Mutating a minibinder against a Gallibacterium anatis protein

The target is the GA-like domain-containing protein from Gallibacterium anatis.

Target sequence: VETPKTDAEKAAEELVKAAETAEEKAQEALDKANEDSSITPEEKAAIEKANEDVKKAKEKAAEAVDDLPASDVKDSLKDRVDEVNP

Starting binder sequence: MSYQEQLIVFKLGRFLRRLPAKSRKGMNEARIAFAKEVMRMRESDEELKKIVIERIRNIIREYGLTGVSDKEIEELADEIVEVVRKWRRANQ

Predicted complex (target, then binder):
């Protein structure tokens, strides 16, 4: 409690978690498609949607993190956002 | 970037994200470069695995990652080689 996150830091972290979750879903879609000898139109659409979701979630997270005042929390969140692959 | 390259980037990222690191600056770019290099390789599956292991160790060293065993590196390499194997079979 001695160094609690601000409301802004908590909100940014939620967006970072959402981006990380979106990335996990994209990986799952790619894993499934990779099991097929031929990627179906449904699989291609699922991958494209998942990638778009990652891109949007990463952009939202990055914007929120960039708006944070300088802190160790900001630096940590920035590292996490940077590791999300759009 | 191809779906296979994306998948490799994700598998490597999931692996590296859980490890303590000295610095993560530039790691996403390194993961992308790794994936592109692996997909360009023409070596046999066995030689490819050896090279993939070496490249993973280079990244671990470069970013000061700790807490990883040789077994975990080999398991990741098996997953990555399997992505390449499936792609090669589909493109016969």
């Amino acid at each position: 409690v001695e160094t609690p996150k601000t409301d802004a830091e908590k909100a940014a972290e939620e967006l970072v978690k959402a981006a990380e979750t979106a990335e996990e879903k994209a990986q799952e879609a790619l894993d499934k498609a990779n099991e097929d000898s031929s990627i179906t139109p449904e699989e291609k659409a699922a991958i494209e949607k998942a990638n778009e979701d990652v891109k949007k979630a990463k952009e939202k997270a990055a914007e929120a993190v960039d708006d944070l005042p300088a802190s160790d929390v900001k630096d940590s969140l920035k590292d996490r956002v940077d590791e999300v692959n759009p | 970037m191809s779906y296979q390259e994306q998948l490799i980037v994700f598998k490597l990222g999931r692996f590296l994200r859980r490890l303590p690191a000295k610095s993560r600056k530039g790691m996403n770019e390194a993961r992308i470069a790794f994936a592109k290099e692996v997909m360009r390789m023409r070596e046999s599956d066995e030689e490819l695995k050896k090279i993939v292991i070496e490249r993973i160790r280079n990244i671990i060293r470069e970013y000061g990652l700790t807490g990883v065993s040789d077994k975990e590196i080999e398991e990741l390499a098996d997953e990555i080689v399997e992505v390449v194997r499936k792609w090669r079979r589909a493109n016969q």

All structures and binding changes here are computed predictions, not measurements.

Would a candidate with Arg17→Trp and Val83→Pro be predicted to bind more weakly than the starting design, or more strongly? More weakly, so the starting sequence remains the working design. Arg17, in the binder's first helix, forms a salt bridge with target Glu23 that tryptophan cannot make. Val83 only grazes target Asn34, but proline may distort the fourth helix, where it sits. The candidate cannot be placed reliably on the target, so both explanations are inferences.

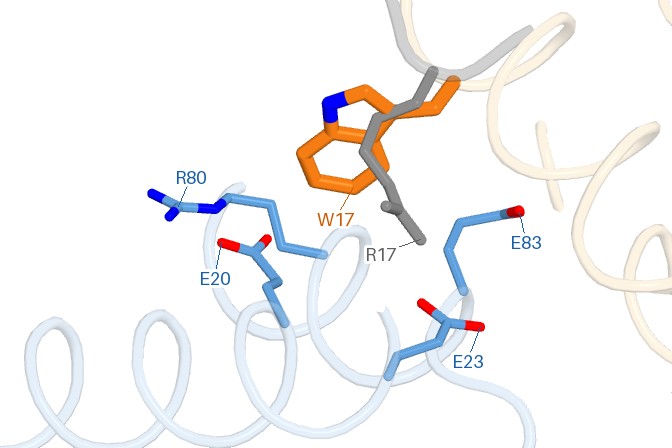
Arg17→Trp, with the old side chain in gray, the new one in orange, and target Glu20, Glu23, Arg80 and Glu83 in blue. Dashes in these pictures mark polar contacts in a single prediction; only those that persist from model to model count as bonds in the text.

In the model, do Tyr3→Glu, Gln6→Lys and Ile32→Ser tighten or loosen the complex? They loosen it greatly. In the first helix, Tyr3 rests against target Leu30, Ile39 and Ile47, while Gln6 touches that leucine and hydrogen-bonds to target Asn51. Ile32, in the second helix, just brushes target Asn85. The new contacts are uncertain, but charged side chains plausibly suit this hydrophobic patch poorly.

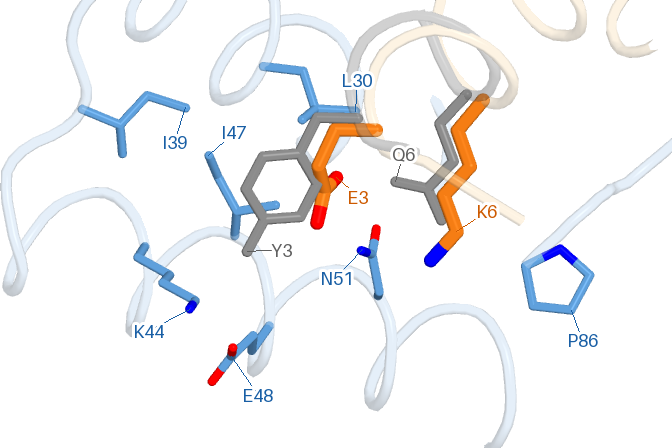
Tyr3→Glu and Gln6→Lys with target Leu30, Ile39, Ile47 and Asn51.

If we introduce Val9→Ala and Phe10→His, should we expect the binder to improve? No, expect no meaningful change, and neither mutation is kept. Alanine gives up valine's faint contact with target Asn85. Histidine retains phenylalanine's contacts with target Glu23 and Gln27 but loses Ala26 and Leu30. Meanwhile, binder Arg31 gains a salt bridge to target Glu23, which may offset the lost packing.

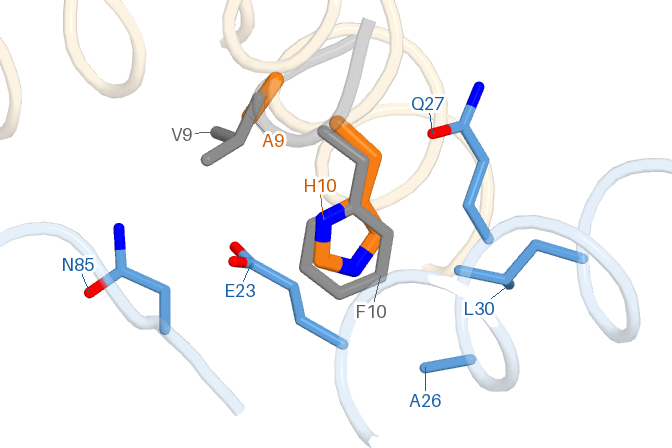
Phe10→His and Val9→Ala with target Glu23, Ala26, Gln27, Leu30 and Asn85.

What happens to predicted affinity with Tyr3→Lys, Arg14→Asn and Lys86→Pro? It falls, and no dependable arrangement emerges. Lysine brings a charge to the position facing the target's hydrophobic patch. Proline removes Lys86, which lies against target Asn34 and pairs with Glu35, and it may also bend the fourth helix. Arg14 hardly reaches target Gln27, though its share of the decline cannot be separated out.

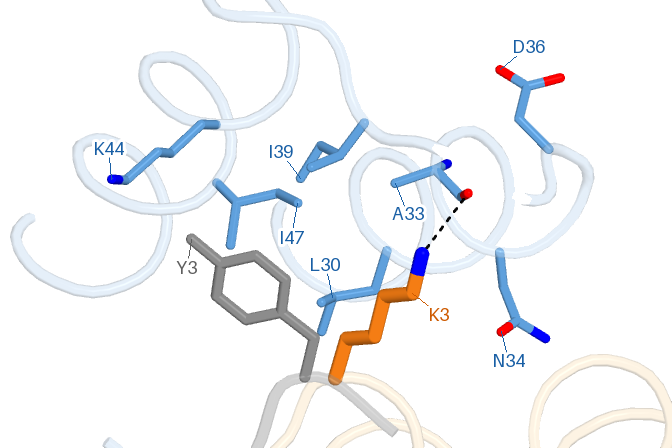
Tyr3→Lys with target Leu30, Ile39, Lys44 and Ile47.

Would Tyr3→Thr with Lys86→Tyr make modelled binding weaker or stronger? Much weaker. Threonine is probably too short to cover target Leu30, Ile39 and Ile47 as the aromatic ring does, and tyrosine at binder position 86 cannot form lysine's salt bridge to target Glu35. Where the new side chains would settle is unclear.

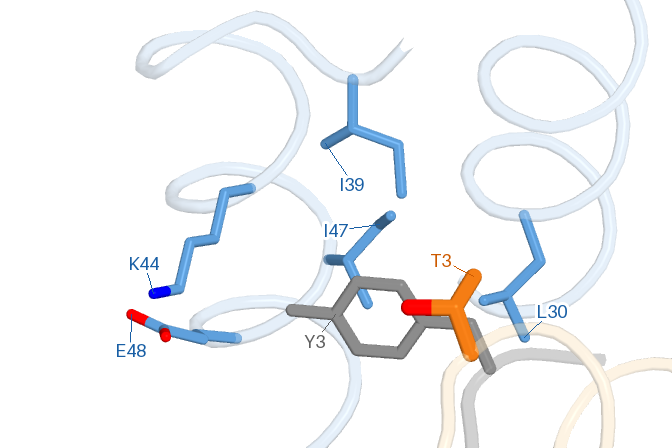
Tyr3→Thr with target Leu30, Ile39, Lys44, Ile47 and Glu48.

Do Phe10→Met, Arg24→His and Lys86→Leu tighten or loosen the computed complex? They tighten it greatly, and all three enter the working design. Flexible Met10 preserves the ring's contacts with target Glu23, Ala26, Gln27 and Leu30. In a binder loop, Arg24 only skims target Glu83, whereas His24 sits against Asp79 and Glu83 and hydrogen-bonds to the latter. Leu86 still touches target Asn34 but gives up the salt bridge to Glu35.

Elsewhere, binder Val9 now meets target Pro86. Binder Asn28 settles against target Glu83 and trades its hydrogen bond to Asn85 for one to the Asp82 backbone. A closer fit along this acidic stretch may explain the gain, although no single mutation can be credited.

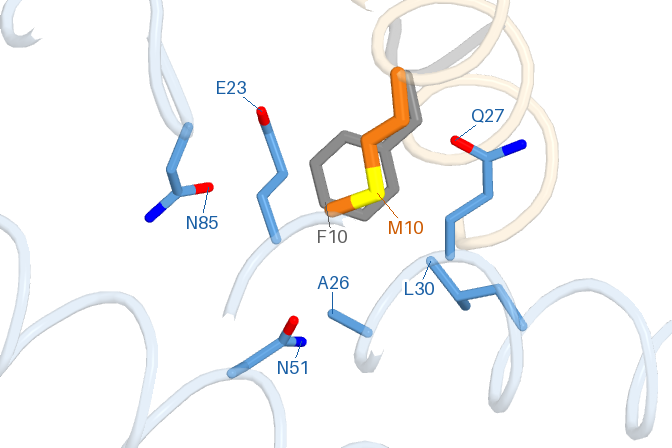
Phe10→Met with target Glu23, Ala26, Gln27 and Leu30.

Should we expect improvement from Gln6→Phe, Arg31→Gln and Leu86→Gln? No, expect a steep decline, with the binder's placement in doubt. Arg31, in the second helix, hydrogen-bonds to the backbone of target Glu83 and leans on Pro86, and glutamine may be too short to do the same. Phenylalanine could crowd the space beside target Leu30, while Gln86 replaces leucine's nonpolar surface against target Asn34.

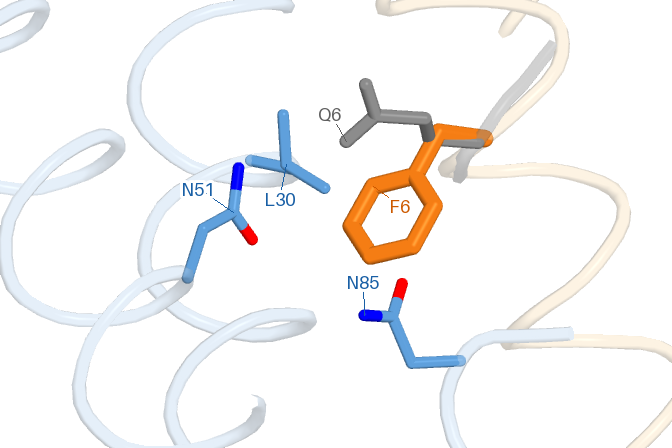
Gln6→Phe, laid onto the earlier design's pose, with target Leu30, Asn51 and Asn85.

What happens to expected affinity when Arg17→Gly and Ile32→Phe are introduced? It drops sharply. In the working design, Arg17 lies along target Glu20 and forms salt bridges with Glu23 and Glu24. Glycine offers none of this and tends to destabilize helices. Phenylalanine may also be too bulky where Ile32 meets target Pro86, though there is no trustworthy structure to confirm either idea.

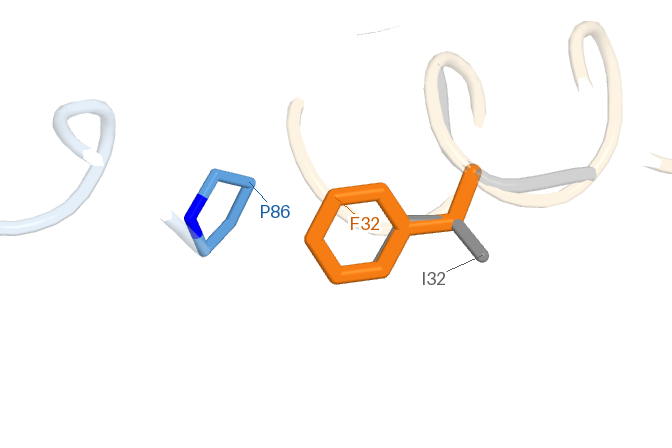
Ile32→Phe, superimposed on the earlier design's pose, with target Pro86.

Would a candidate carrying Gln6→Ile and Arg31→Tyr bind more weakly or more strongly? Far more weakly, the prediction says, and its contacts are unresolved. Isoleucine puts a branched, nonpolar side chain where glutamine meets target Leu30. Tyrosine lacks arginine's charge and flexibility, and probably cannot reproduce its hold on the target's Glu83 backbone and Pro86.

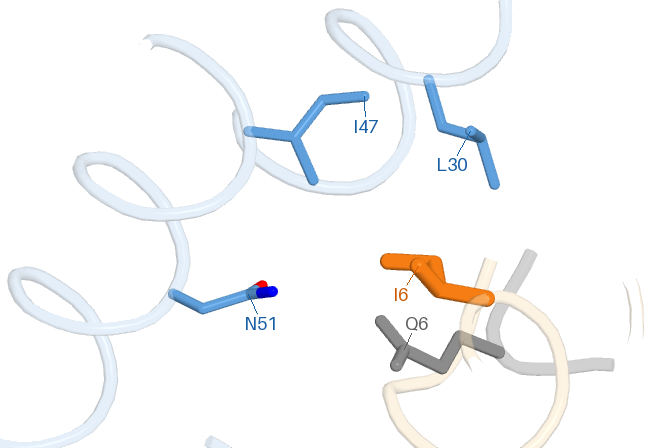
Gln6→Ile with target Leu30, Ile47 and Asn51.

In the model, is the complex tighter or looser with Tyr3→Trp, Gln6→Ser and Arg14→Lys? Much looser, with no well-defined docking position. Tryptophan is aromatic but may be too large for tyrosine's place on the hydrophobic patch, and serine may fall short of target Leu30. The mutation at binder position 14 looks mildest, since it keeps the charge of a residue that scarcely meets target Gln27.

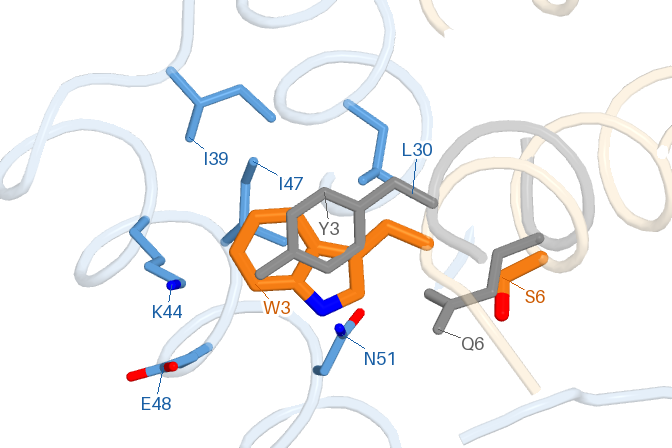
Tyr3→Trp and Gln6→Ser with target Leu30, Ile39, Ile47 and Asn51.

If we introduce Gln4→Lys and Gln6→Glu, should the binder improve? No, expect a large decline. Gln4 hydrogen-bonds to target Asn34, and Gln6 lies against target Leu30. Both neutral amides become charged. Glutamate is nearly the same shape as glutamine, so any harm at position 6 probably comes from charge or the lost hydrogen-bond donor. The modelled geometry is too uncertain to say which mutation matters more.

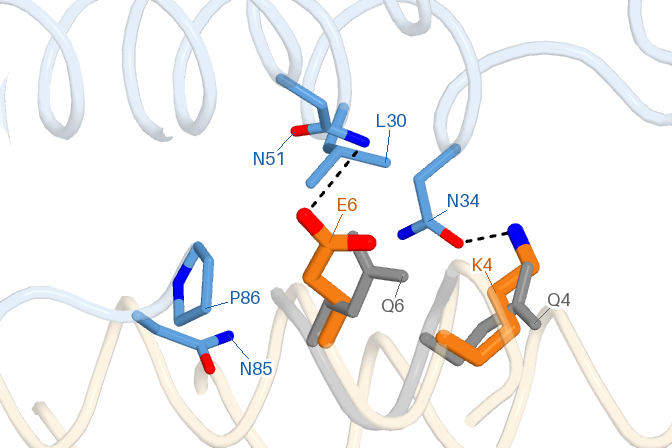
Gln6→Glu and Gln4→Lys with target Leu30, Asn34 and Asn51.

How does predicted affinity respond to Met10→Ile and Met27→Ile? It rises, and both mutations join the working design. Ile10 keeps target Glu23 and Gln27 but no longer reaches Ala26 or Leu30. In the second helix, Ile27 rests against target Glu83, which methionine only brushes, while binder His24 loses its packing there. Binder Arg14 also gains contact and a salt bridge with target Glu24. The gains apparently outweigh the losses, but the two mutations are not tested apart.

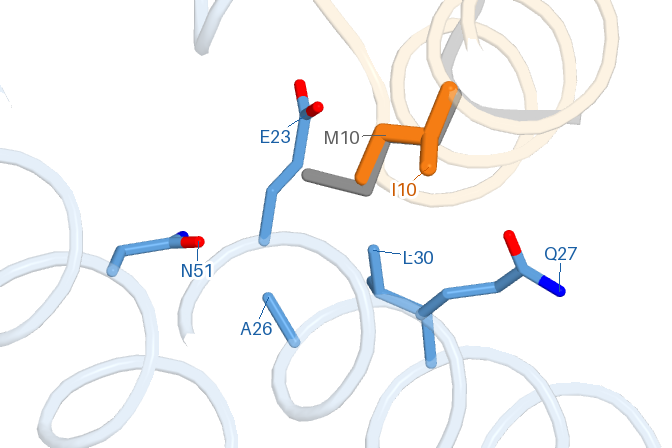
Met10→Ile with target Glu23, Ala26, Gln27 and Leu30.

Would Tyr3→Pro, Lys11→Asn and Asn28→Trp give weaker or stronger computed binding than the working design? Far weaker. Proline takes the aromatic ring off the hydrophobic patch, and asparagine removes the salt bridge from Lys11 to target Asp31. Bulky tryptophan replaces Asn28, which fits against target Glu83 and Pro86 and bonds to the Asp82 backbone. Any of these could be responsible, and the candidate's own contacts cannot be read reliably.

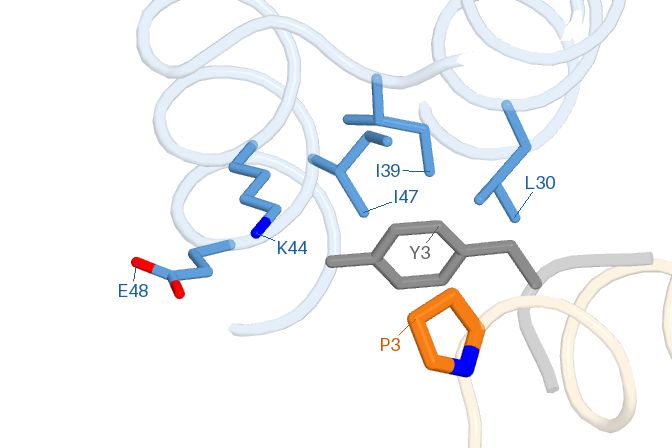
Tyr3→Pro with target Leu30, Ile39 and Ile47.

Do Arg17→Lys, Ile32→Asn and Glu82→Asp tighten or loosen the modelled complex? They loosen it severely, leaving its arrangement unsettled. Lysine keeps the positive charge but lacks arginine's broad guanidinium group, which may matter beside target Glu20 and Glu23. Binder Ile32 and Glu82 only graze target Pro86 and Asn34, respectively, but their replacements are poorer helix formers and could do harm indirectly.

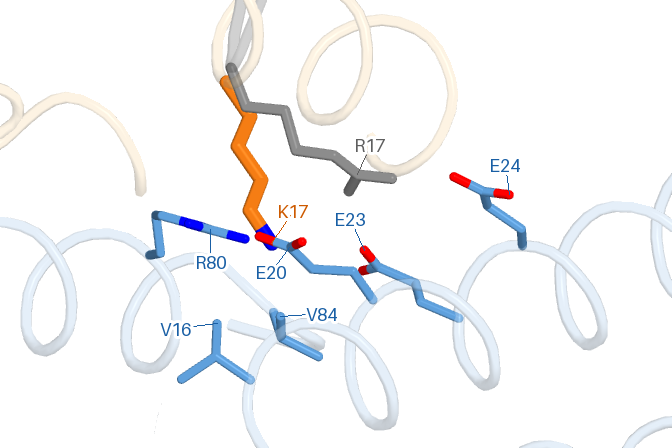
Arg17→Lys, laid onto the earlier design's pose, with target Glu20, Glu23 and Glu24.

Should we expect a better binder from Arg31→Tyr and Glu82→Gln? No, expect a much poorer one. Tyr31 makes no lasting target contact, forfeiting arginine's hold on the Glu83 backbone and Pro86. Gln82 skims target Asn34 just as glutamate does, so position 31 is the likelier cause. The interface also shifts: binder Gln4 loses its hydrogen bond to target Asn34, binder His24 leaves target Asp79, and target Glu83 gains packing from binder Arg17 and His24 while losing that from Asn28.

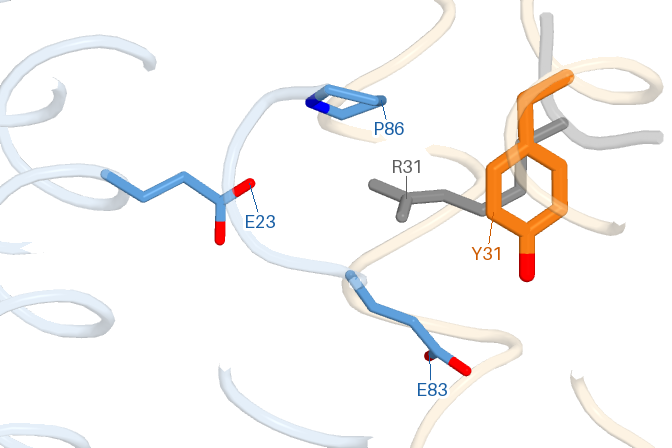
Arg31→Tyr with target Glu23, Glu83 and Pro86.

What happens to predicted affinity with Arg14→Ile alone? It rises, and the mutation is kept. Isoleucine maintains contact with target Glu24 without arginine's salt bridge, and binder Lys11 gains a hydrogen bond to target Gln27. Exposed salt bridges often contribute little, and a compact side chain may provide the packing while leaving its neighbor more room.

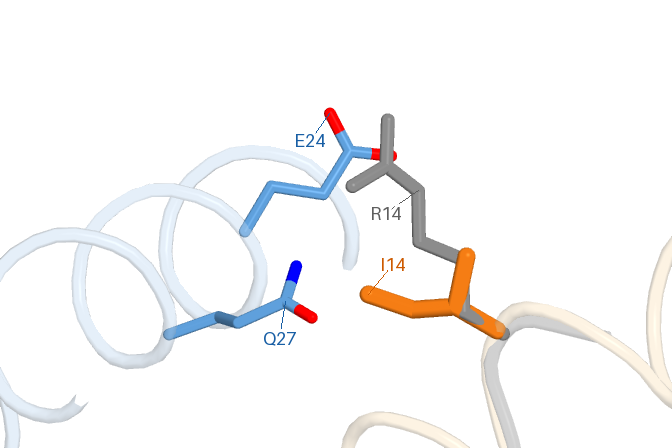
Arg14→Ile with target Glu24 and Gln27.

This last candidate is the best overall and is predicted to bind far better than the start. Its net mutations are Phe10→Ile, Arg14→Ile, Arg24→His, Met27→Ile and Lys86→Leu.

Final binder sequence: MSYQEQLIVIKLGIFLRRLPAKSHKGINEARIAFAKEVMRMRESDEELKKIVIERIRNIIREYGLTGVSDKEIEELADEIVEVVRLWRRANQ

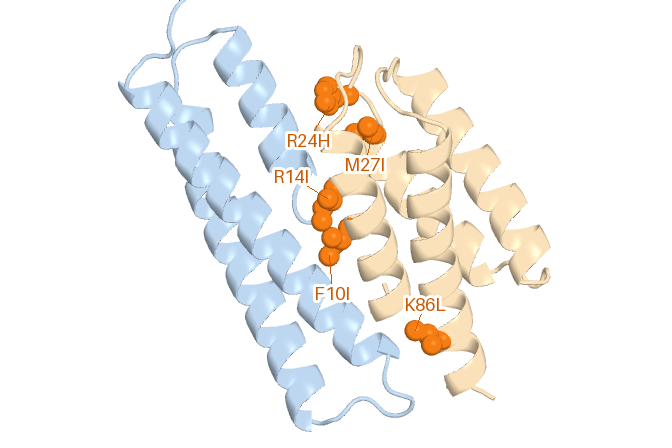
The final complex, with the target in pale blue, the binder in pale orange and side chains that differ from the start as orange spheres.

What does this target want from a binder? Along the first helix, the predictions favor tyrosine at position 3 over target Leu30, Ile39 and Ile47, with neutral glutamines at 4 and 6 bonding to target Asn34 and Asn51. Binder Leu7, never mutated, lies against target Gln27, Leu30, Asp31 and Asn34. Positive charge suits Lys11, opposite target Asp31, and Arg17, opposite target Glu23 and Glu24, while isoleucine is favored at binder positions 10 and 14.

Along the target's stretch from Asp79 to Pro86, the predictions favor hydrogen-bond donors at binder His24, Asn28 and Arg31, supported by nonpolar Val9 and Ile27. Leucine serves at binder position 86, beside target Asn34 and Glu35, so not every acidic residue needs a positive partner.

They disfavor replacing binder Tyr3, Gln6, Arg17 or Arg31, even with similar residues, and putting proline or glycine into the helices. Those cautions all come from candidates with several mutations, so each is less certain than the isolated preference for isoleucine over arginine at position 14.